A nanobody against a fungal YCII-related protein

A proline sits within a helix at the centre of this site, with a phenylalanine beside it and a glycine one turn back, making a nonpolar patch ringed by glutamates and lysines. The target is a YCII-related domain-containing protein from Sordariomycetes, possibly one domain of a longer chain, and the binder is a 122-residue nanobody. Nothing here is measured at the bench: the structures are predicted, and every effect is judged from the modelled interface.

Target sequence: MSLFRRLNPIATQFTSIPLPARTLLRPSIASSSAPRHPSFPGIISPIRTMATPAKKTEWLVVIPDKEGVHEKRLEVRPKHFEGIKPFEESGKFKMGGAVLNEVPKDGNPQNFSFYGSTIIVVADTKEEVLDIIKKDIYTENGVWDIEKVQIWPVLLAFRNP

Starting nanobody: QVQLVESGGGSVQAGGSLRLSCAASGSIENLYFMGWYRQAPGKQRELVAAIYGDGIIVYADFVKGRFTISRDNAKNTVYLQMNSLKPEDTAVYYCKASKPTGENETRLKSYWGQGTQVTVSS

Numbering runs sequentially along each chain, not by an antibody scheme. At the start, the binder's Phe33, Leu47, Ala50, Tyr52 and Val58 surround the target's Pro86, and its framework Tyr37 hydrogen-bonds to target Glu89. CDR2 extends over target Phe87 to Ile132 and Lys135, while CDR3 lies along the target from Glu75 to Glu82. All mutations are in the binder, and each mutant is built on and compared with the best design so far, the template.

N104D+L108V, both in CDR3, ranks better than the start and becomes the template. Val108 rests on target Lys79 and Glu82 as the leucine did. Asn104 only grazed target Glu75, and Asp104 now puts a like charge near it, hardly an obvious benefit. The binder also shifts: its Thr106 loses a backbone hydrogen bond to target Lys79, but its Phe33 reaches target Glu82, its Tyr52 settles against target Gly83, and its Ser98 hydrogen-bonds to Glu82. The reseating may explain the gain, though neither mutation can take individual credit.

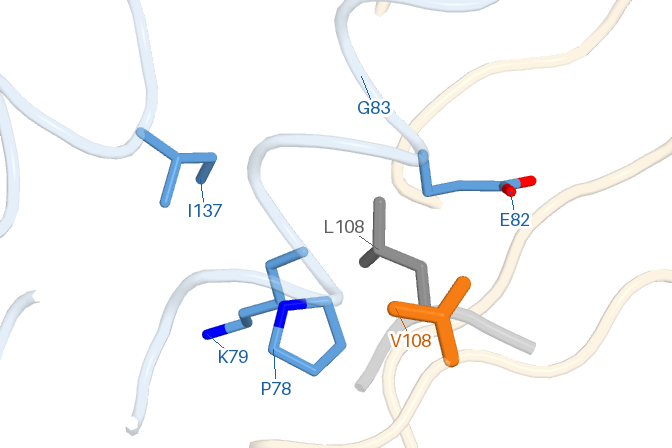
L108V beside target Lys79 and Glu82, with the old side chain gray, the new one orange and the target's residues blue. Dashes in these pictures mark polar contacts in a single prediction; a bond that most other predictions lack is treated as absent in the text.

With Y32D+T106Q, computed binding goes down sharply, and the mutant cannot be placed reliably. Tyr32 in CDR1 covered target Glu82, Gly83 and Ile137, and Thr106 in CDR3 touched target Glu75. Trading a broad ring for a short acid next to Glu82 is a plausible cause, but the glutamine may contribute.

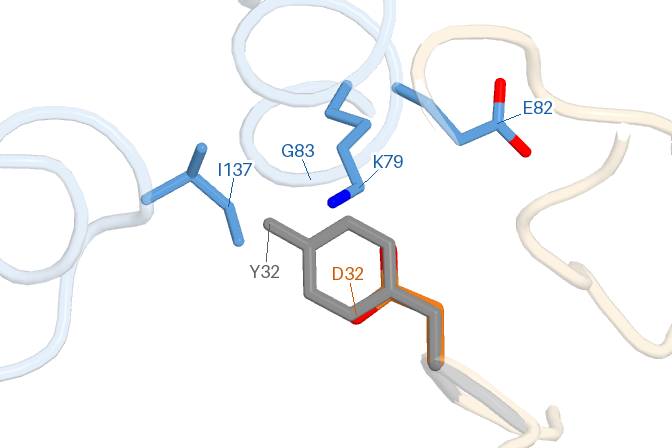
Y32D laid onto the template's pose, near target Lys79, Glu82, Gly83 and Ile137.

E103G ranks worse. Neither side chain at this CDR3 position makes lasting contact with the target, so contacts offer no explanation. Glycine may simply make the loop too flexible.

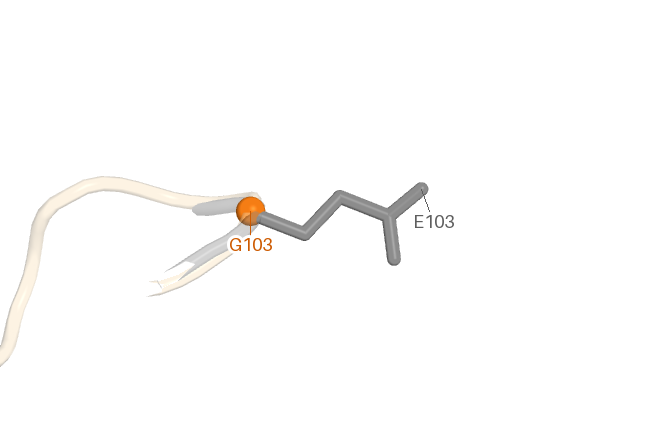
E103G, with no target residue close enough to be drawn.

Y52F leaves predicted binding essentially unchanged, and the template stays. Removing the hydroxyl from this CDR2 residue costs a hydrogen bond to the backbone of target Gly83, yet the ring still lies against Gly83, Pro86 and Phe87. That suggests the packing matters more than the bond.

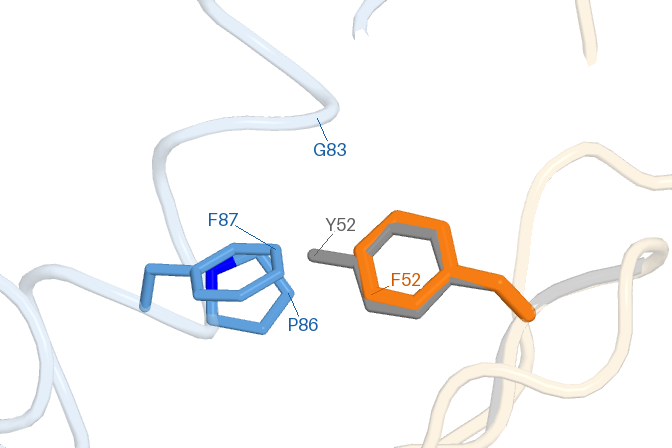
Y52F against target Gly83, Pro86 and Phe87.

F33W+P100R ranks about level with the template and is not kept. In a shifted pose, Trp33 in CDR1 stays on target Pro86 and replaces the phenylalanine's packing on Glu82 with a hydrogen bond to its backbone. Arg100 in CDR3 keeps the proline's contact with target Lys79 and adds a salt bridge to target Glu140. Exposed polar pairs must compete with water, which may be why they bring no net gain.

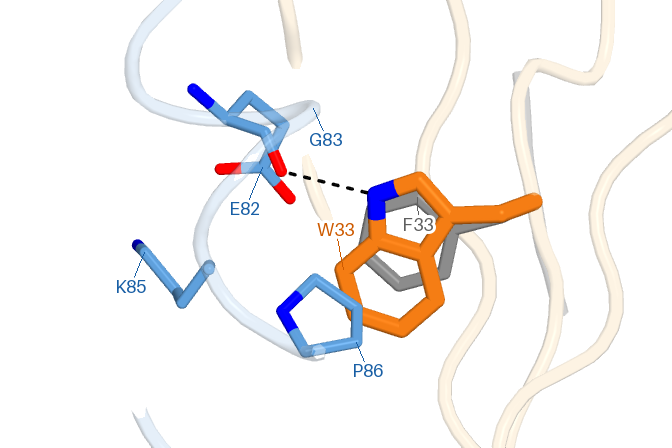
F33W beside target Glu82, Gly83, Lys85 and Pro86.

Y52T is expected to reduce affinity greatly, and it yields no dependable pose. Threonine has a hydroxyl but is too short to span target Gly83, Pro86 and Phe87. Since phenylalanine is tolerated here, the missing ring is the likely problem: glycine leaves an open stretch of helix, and proline stacks well against an aromatic face.

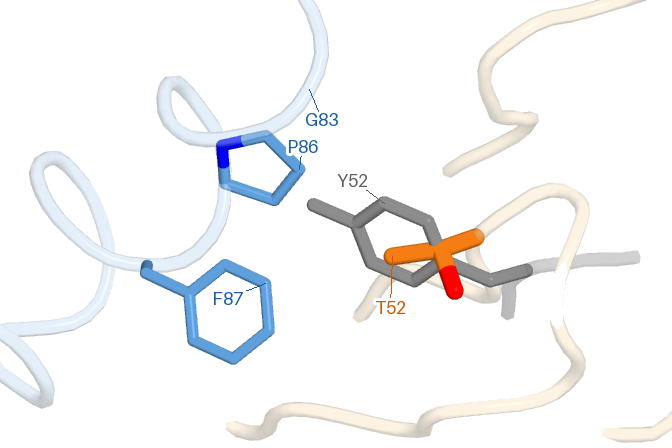
Y52T near target Gly83, Pro86 and Phe87.

Predicted binding is much reduced by Y52R+V58Q, again with an uncertain placement. Tyr52 and Val58 in CDR2 both packed against target Phe87. Flexible polar side chains probably cover that patch poorly, although their separate costs are unknown.

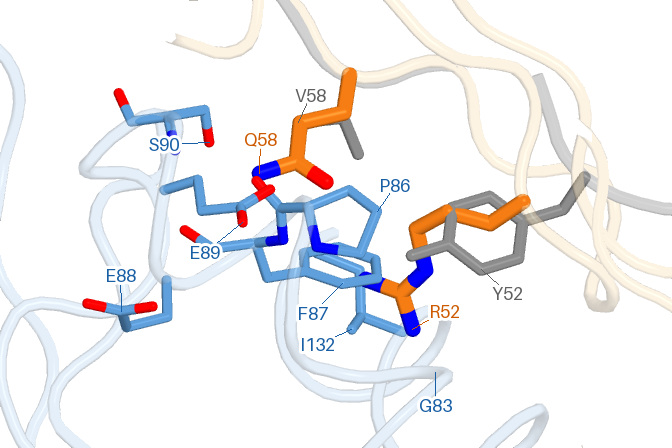
Y52R+V58Q laid onto the template's pose, around target Gly83, Pro86, Phe87 and Ser90.

V58R on its own ranks far worse, with no trustworthy model of the complex. The compact valine sat on target Phe87. Arginine brings both bulk and a positive charge close to target Lys92, and either could disrupt the fit.

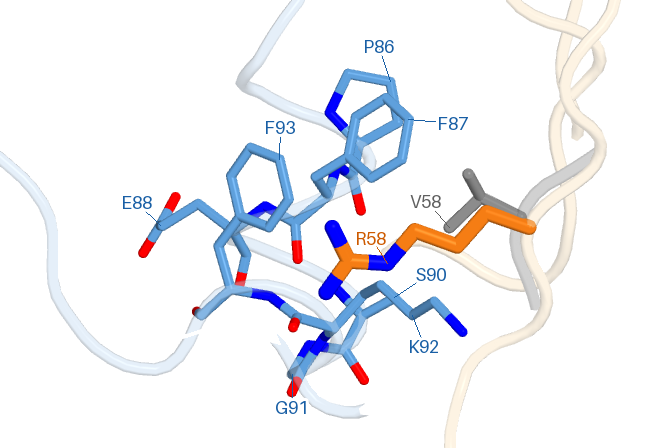
V58R laid onto the template's pose, near target Pro86, Phe87, Ser90 and Lys92.

For I56L+S98V, computed binding goes up, and both mutations enter the template. Leu56 in CDR2 keeps the isoleucine's contacts with target Phe87 and Lys135 and also reaches Ile132. Val98 in CDR3 gives up the serine's hydrogen bond to target Glu82 but still packs against it. Fuller nonpolar contact is a reasonable explanation, with the credit belonging to the pair.

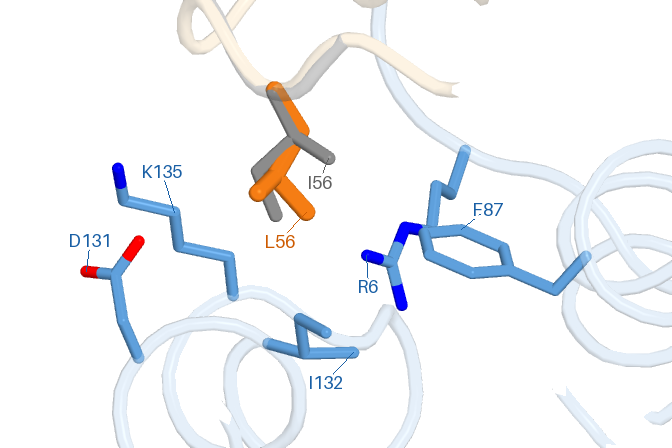
I56L among target Phe87, Ile132 and Lys135.

E29D+Y32Q, both in CDR1, ranks worse than this new template. Position 29 has no persistent target contact before or after. Tyr32 lay across target Lys79, Gly83 and Ile137, whereas Gln32 offers only a hydrogen bond to the Lys79 backbone. The lost packing is the likelier cause.

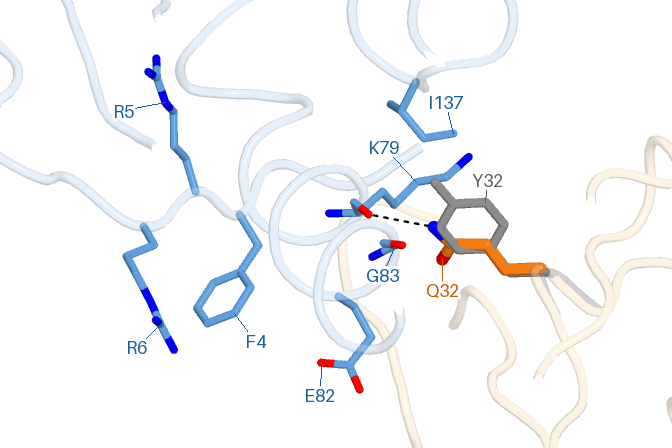
Y32Q near target Lys79, Gly83 and Ile137.

I28V makes no real difference to predicted binding and is set aside. Ile28 in CDR1 had no stable contact, while the valine touches target Leu3 as the pose shifts. This contact with the target's N-terminal stretch appears to add little.

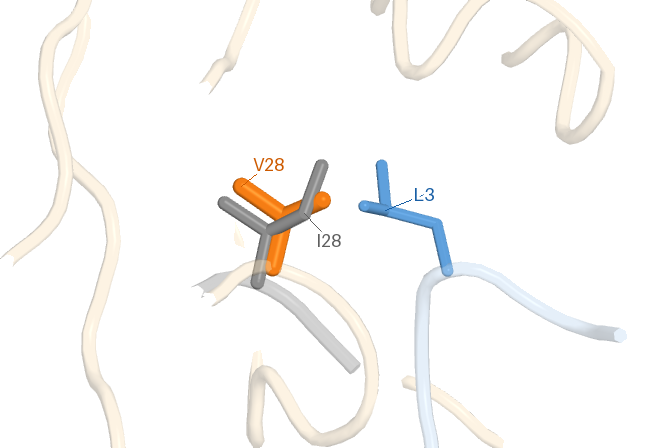
I28V next to target Leu3.

Y52N+L56F ranks far below the template and has no convincing pose. Asparagine removes the ring from target Gly83, Pro86 and Phe87, while phenylalanine must fit where leucine met target Phe87, Ile132 and Lys135. Given Y52T, the first mutation could be enough, so this says little about Phe56.

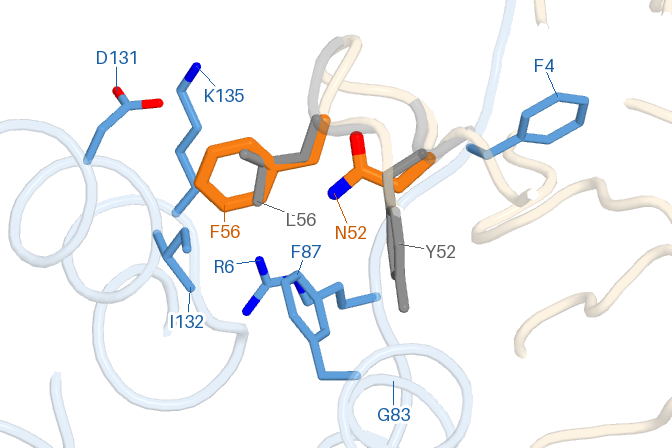
Y52N+L56F laid onto the template's pose, around target Gly83, Phe87, Ile132 and Lys135.

Computed binding falls steeply with Y32F+Y52S. Phe32 retains the tyrosine's contacts with target Lys79, Gly83 and Ile137, but Ser52 no longer holds onto the target. The binder moves, its Val58 picking up target Pro86, Ser90 and Lys92 while its Phe33 and Ser110 lose target Glu82. The contacts point once more to the missing ring at 52.

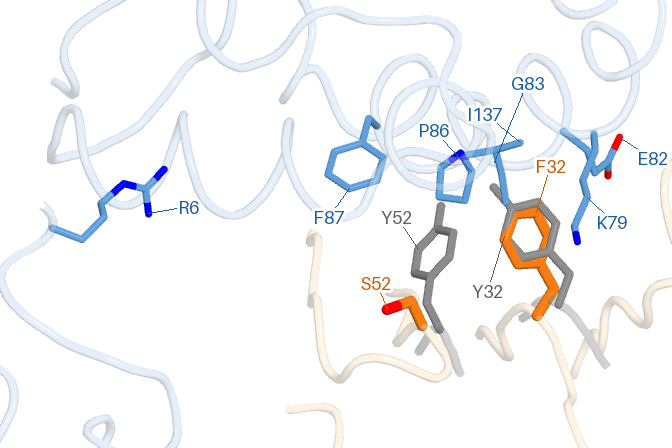
Y32F+Y52S with target Lys79, Gly83, Pro86, Phe87 and Ile137.

L31V+A50W is expected to reduce affinity substantially, and its position on the target is unresolved. Leu31 in CDR1 touched target Phe4, and Ala50 in CDR2 sat directly against target Pro86. Tryptophan probably overfills the space that a methyl group occupied, though a cost from the valine cannot be excluded.

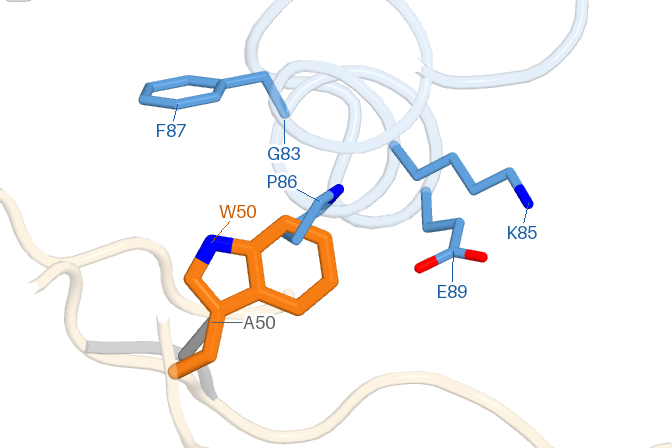
A50W laid onto the template's pose, near target Gly83, Pro86, Phe87 and Glu89.

Y32E+L56W ranks much worse, and no reliable arrangement emerges. Glutamate replaces the ring over target Lys79, Gly83 and Ile137 with a charge near Glu82. Tryptophan may crowd the leucine's place among target Phe87, Ile132 and Lys135. Either could be responsible.

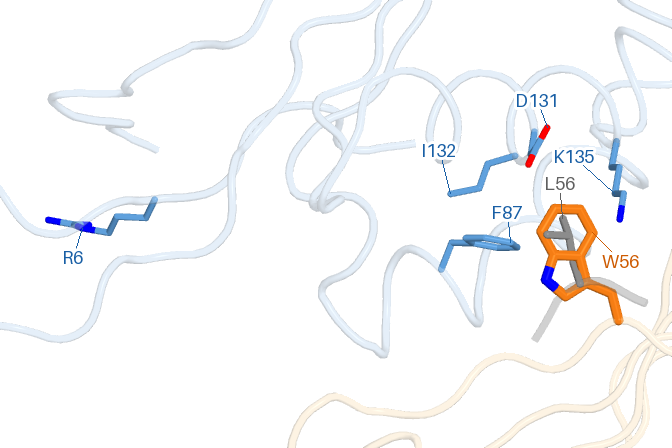
L56W near target Phe87, Ile132 and Lys135.

With E29L+G53S, predicted binding is about the same despite a shift in pose, so the template is retained. Position 29 in CDR1 still makes no consistent contact. Gly53 in CDR2 only brushed target Phe4 and Arg5, and the serine finds no steady partner. Both positions seem peripheral.

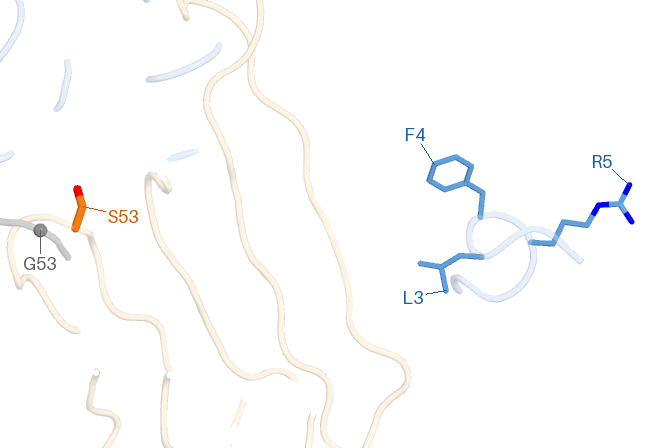
G53S near target Leu3, Phe4 and Arg5.

D54N improves predicted binding and is kept. Asp54 in CDR2 packed on target Lys135 but held its negative charge close to target Glu140. Asn54 preserves the packing and hydrogen-bonds to both Glu140 and the Lys135 backbone, while the pose adjusts to bring binder Val58 onto target Pro86. The amide apparently turns a repulsion into an attraction with almost no change in size.

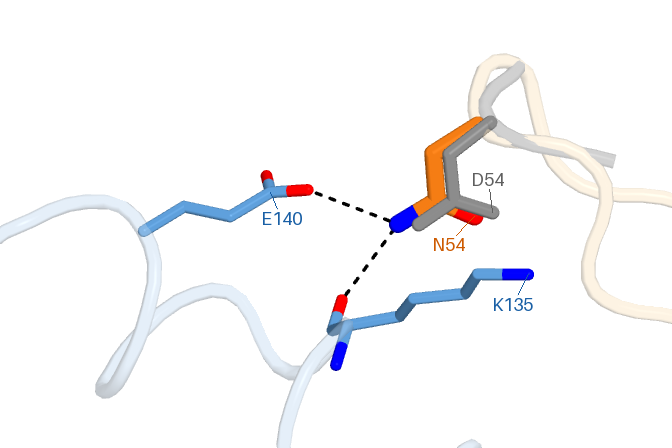
D54N beside target Lys135 and Glu140.

That mutant is the best design overall. It carries D54N+I56L+S98V+N104D+L108V, ranks far better than the start, and has a confidently predicted interface.

Final nanobody: QVQLVESGGGSVQAGGSLRLSCAASGSIENLYFMGWYRQAPGKQRELVAAIYGNGLIVYADFVKGRFTISRDNAKNTVYLQMNSLKPEDTAVYYCKAVKPTGEDETRVKSYWGQGTQVTVSS

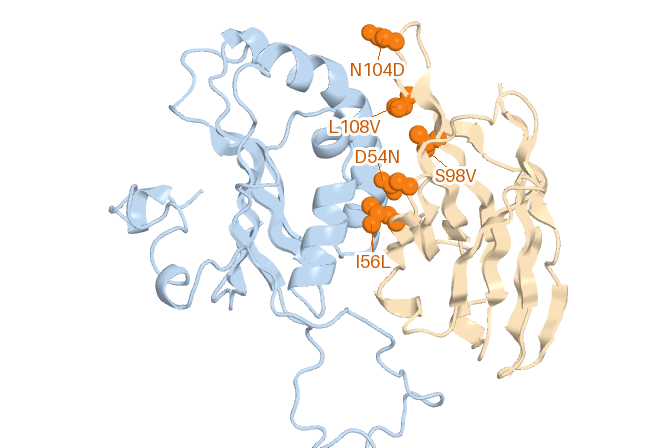
The final complex, with the target pale blue, the binder pale orange and the side chains that differ from the start as orange spheres.

What the predictions favor is close, nonpolar coverage of the target's Gly83, Pro86 and Phe87. The clearest requirement is an aromatic ring at binder position 52, either tyrosine or phenylalanine. Around it, they support a compact hydrophobic residue at 58 and leucine at 56. More tentatively, since the evidence comes from paired mutations, they favor a small residue at 50 and a ring at 32 over target Gly83 and Ile137.

At the rim, a neutral amide at binder position 54 suits target Glu140 and the Lys135 backbone. In the final model, binder Val98 and Val108 pack on target Glu82, which also forms a salt bridge with binder Lys96 and a hydrogen bond with binder Ser110, while binder Tyr37 holds target Glu89. These last three binder residues remain untested. The models argue against small or polar replacements for the ring at 52, arginine at 58, an acid at 54 and glycine at 103, and probably against acids at 32 and very bulky side chains at 50 or 56.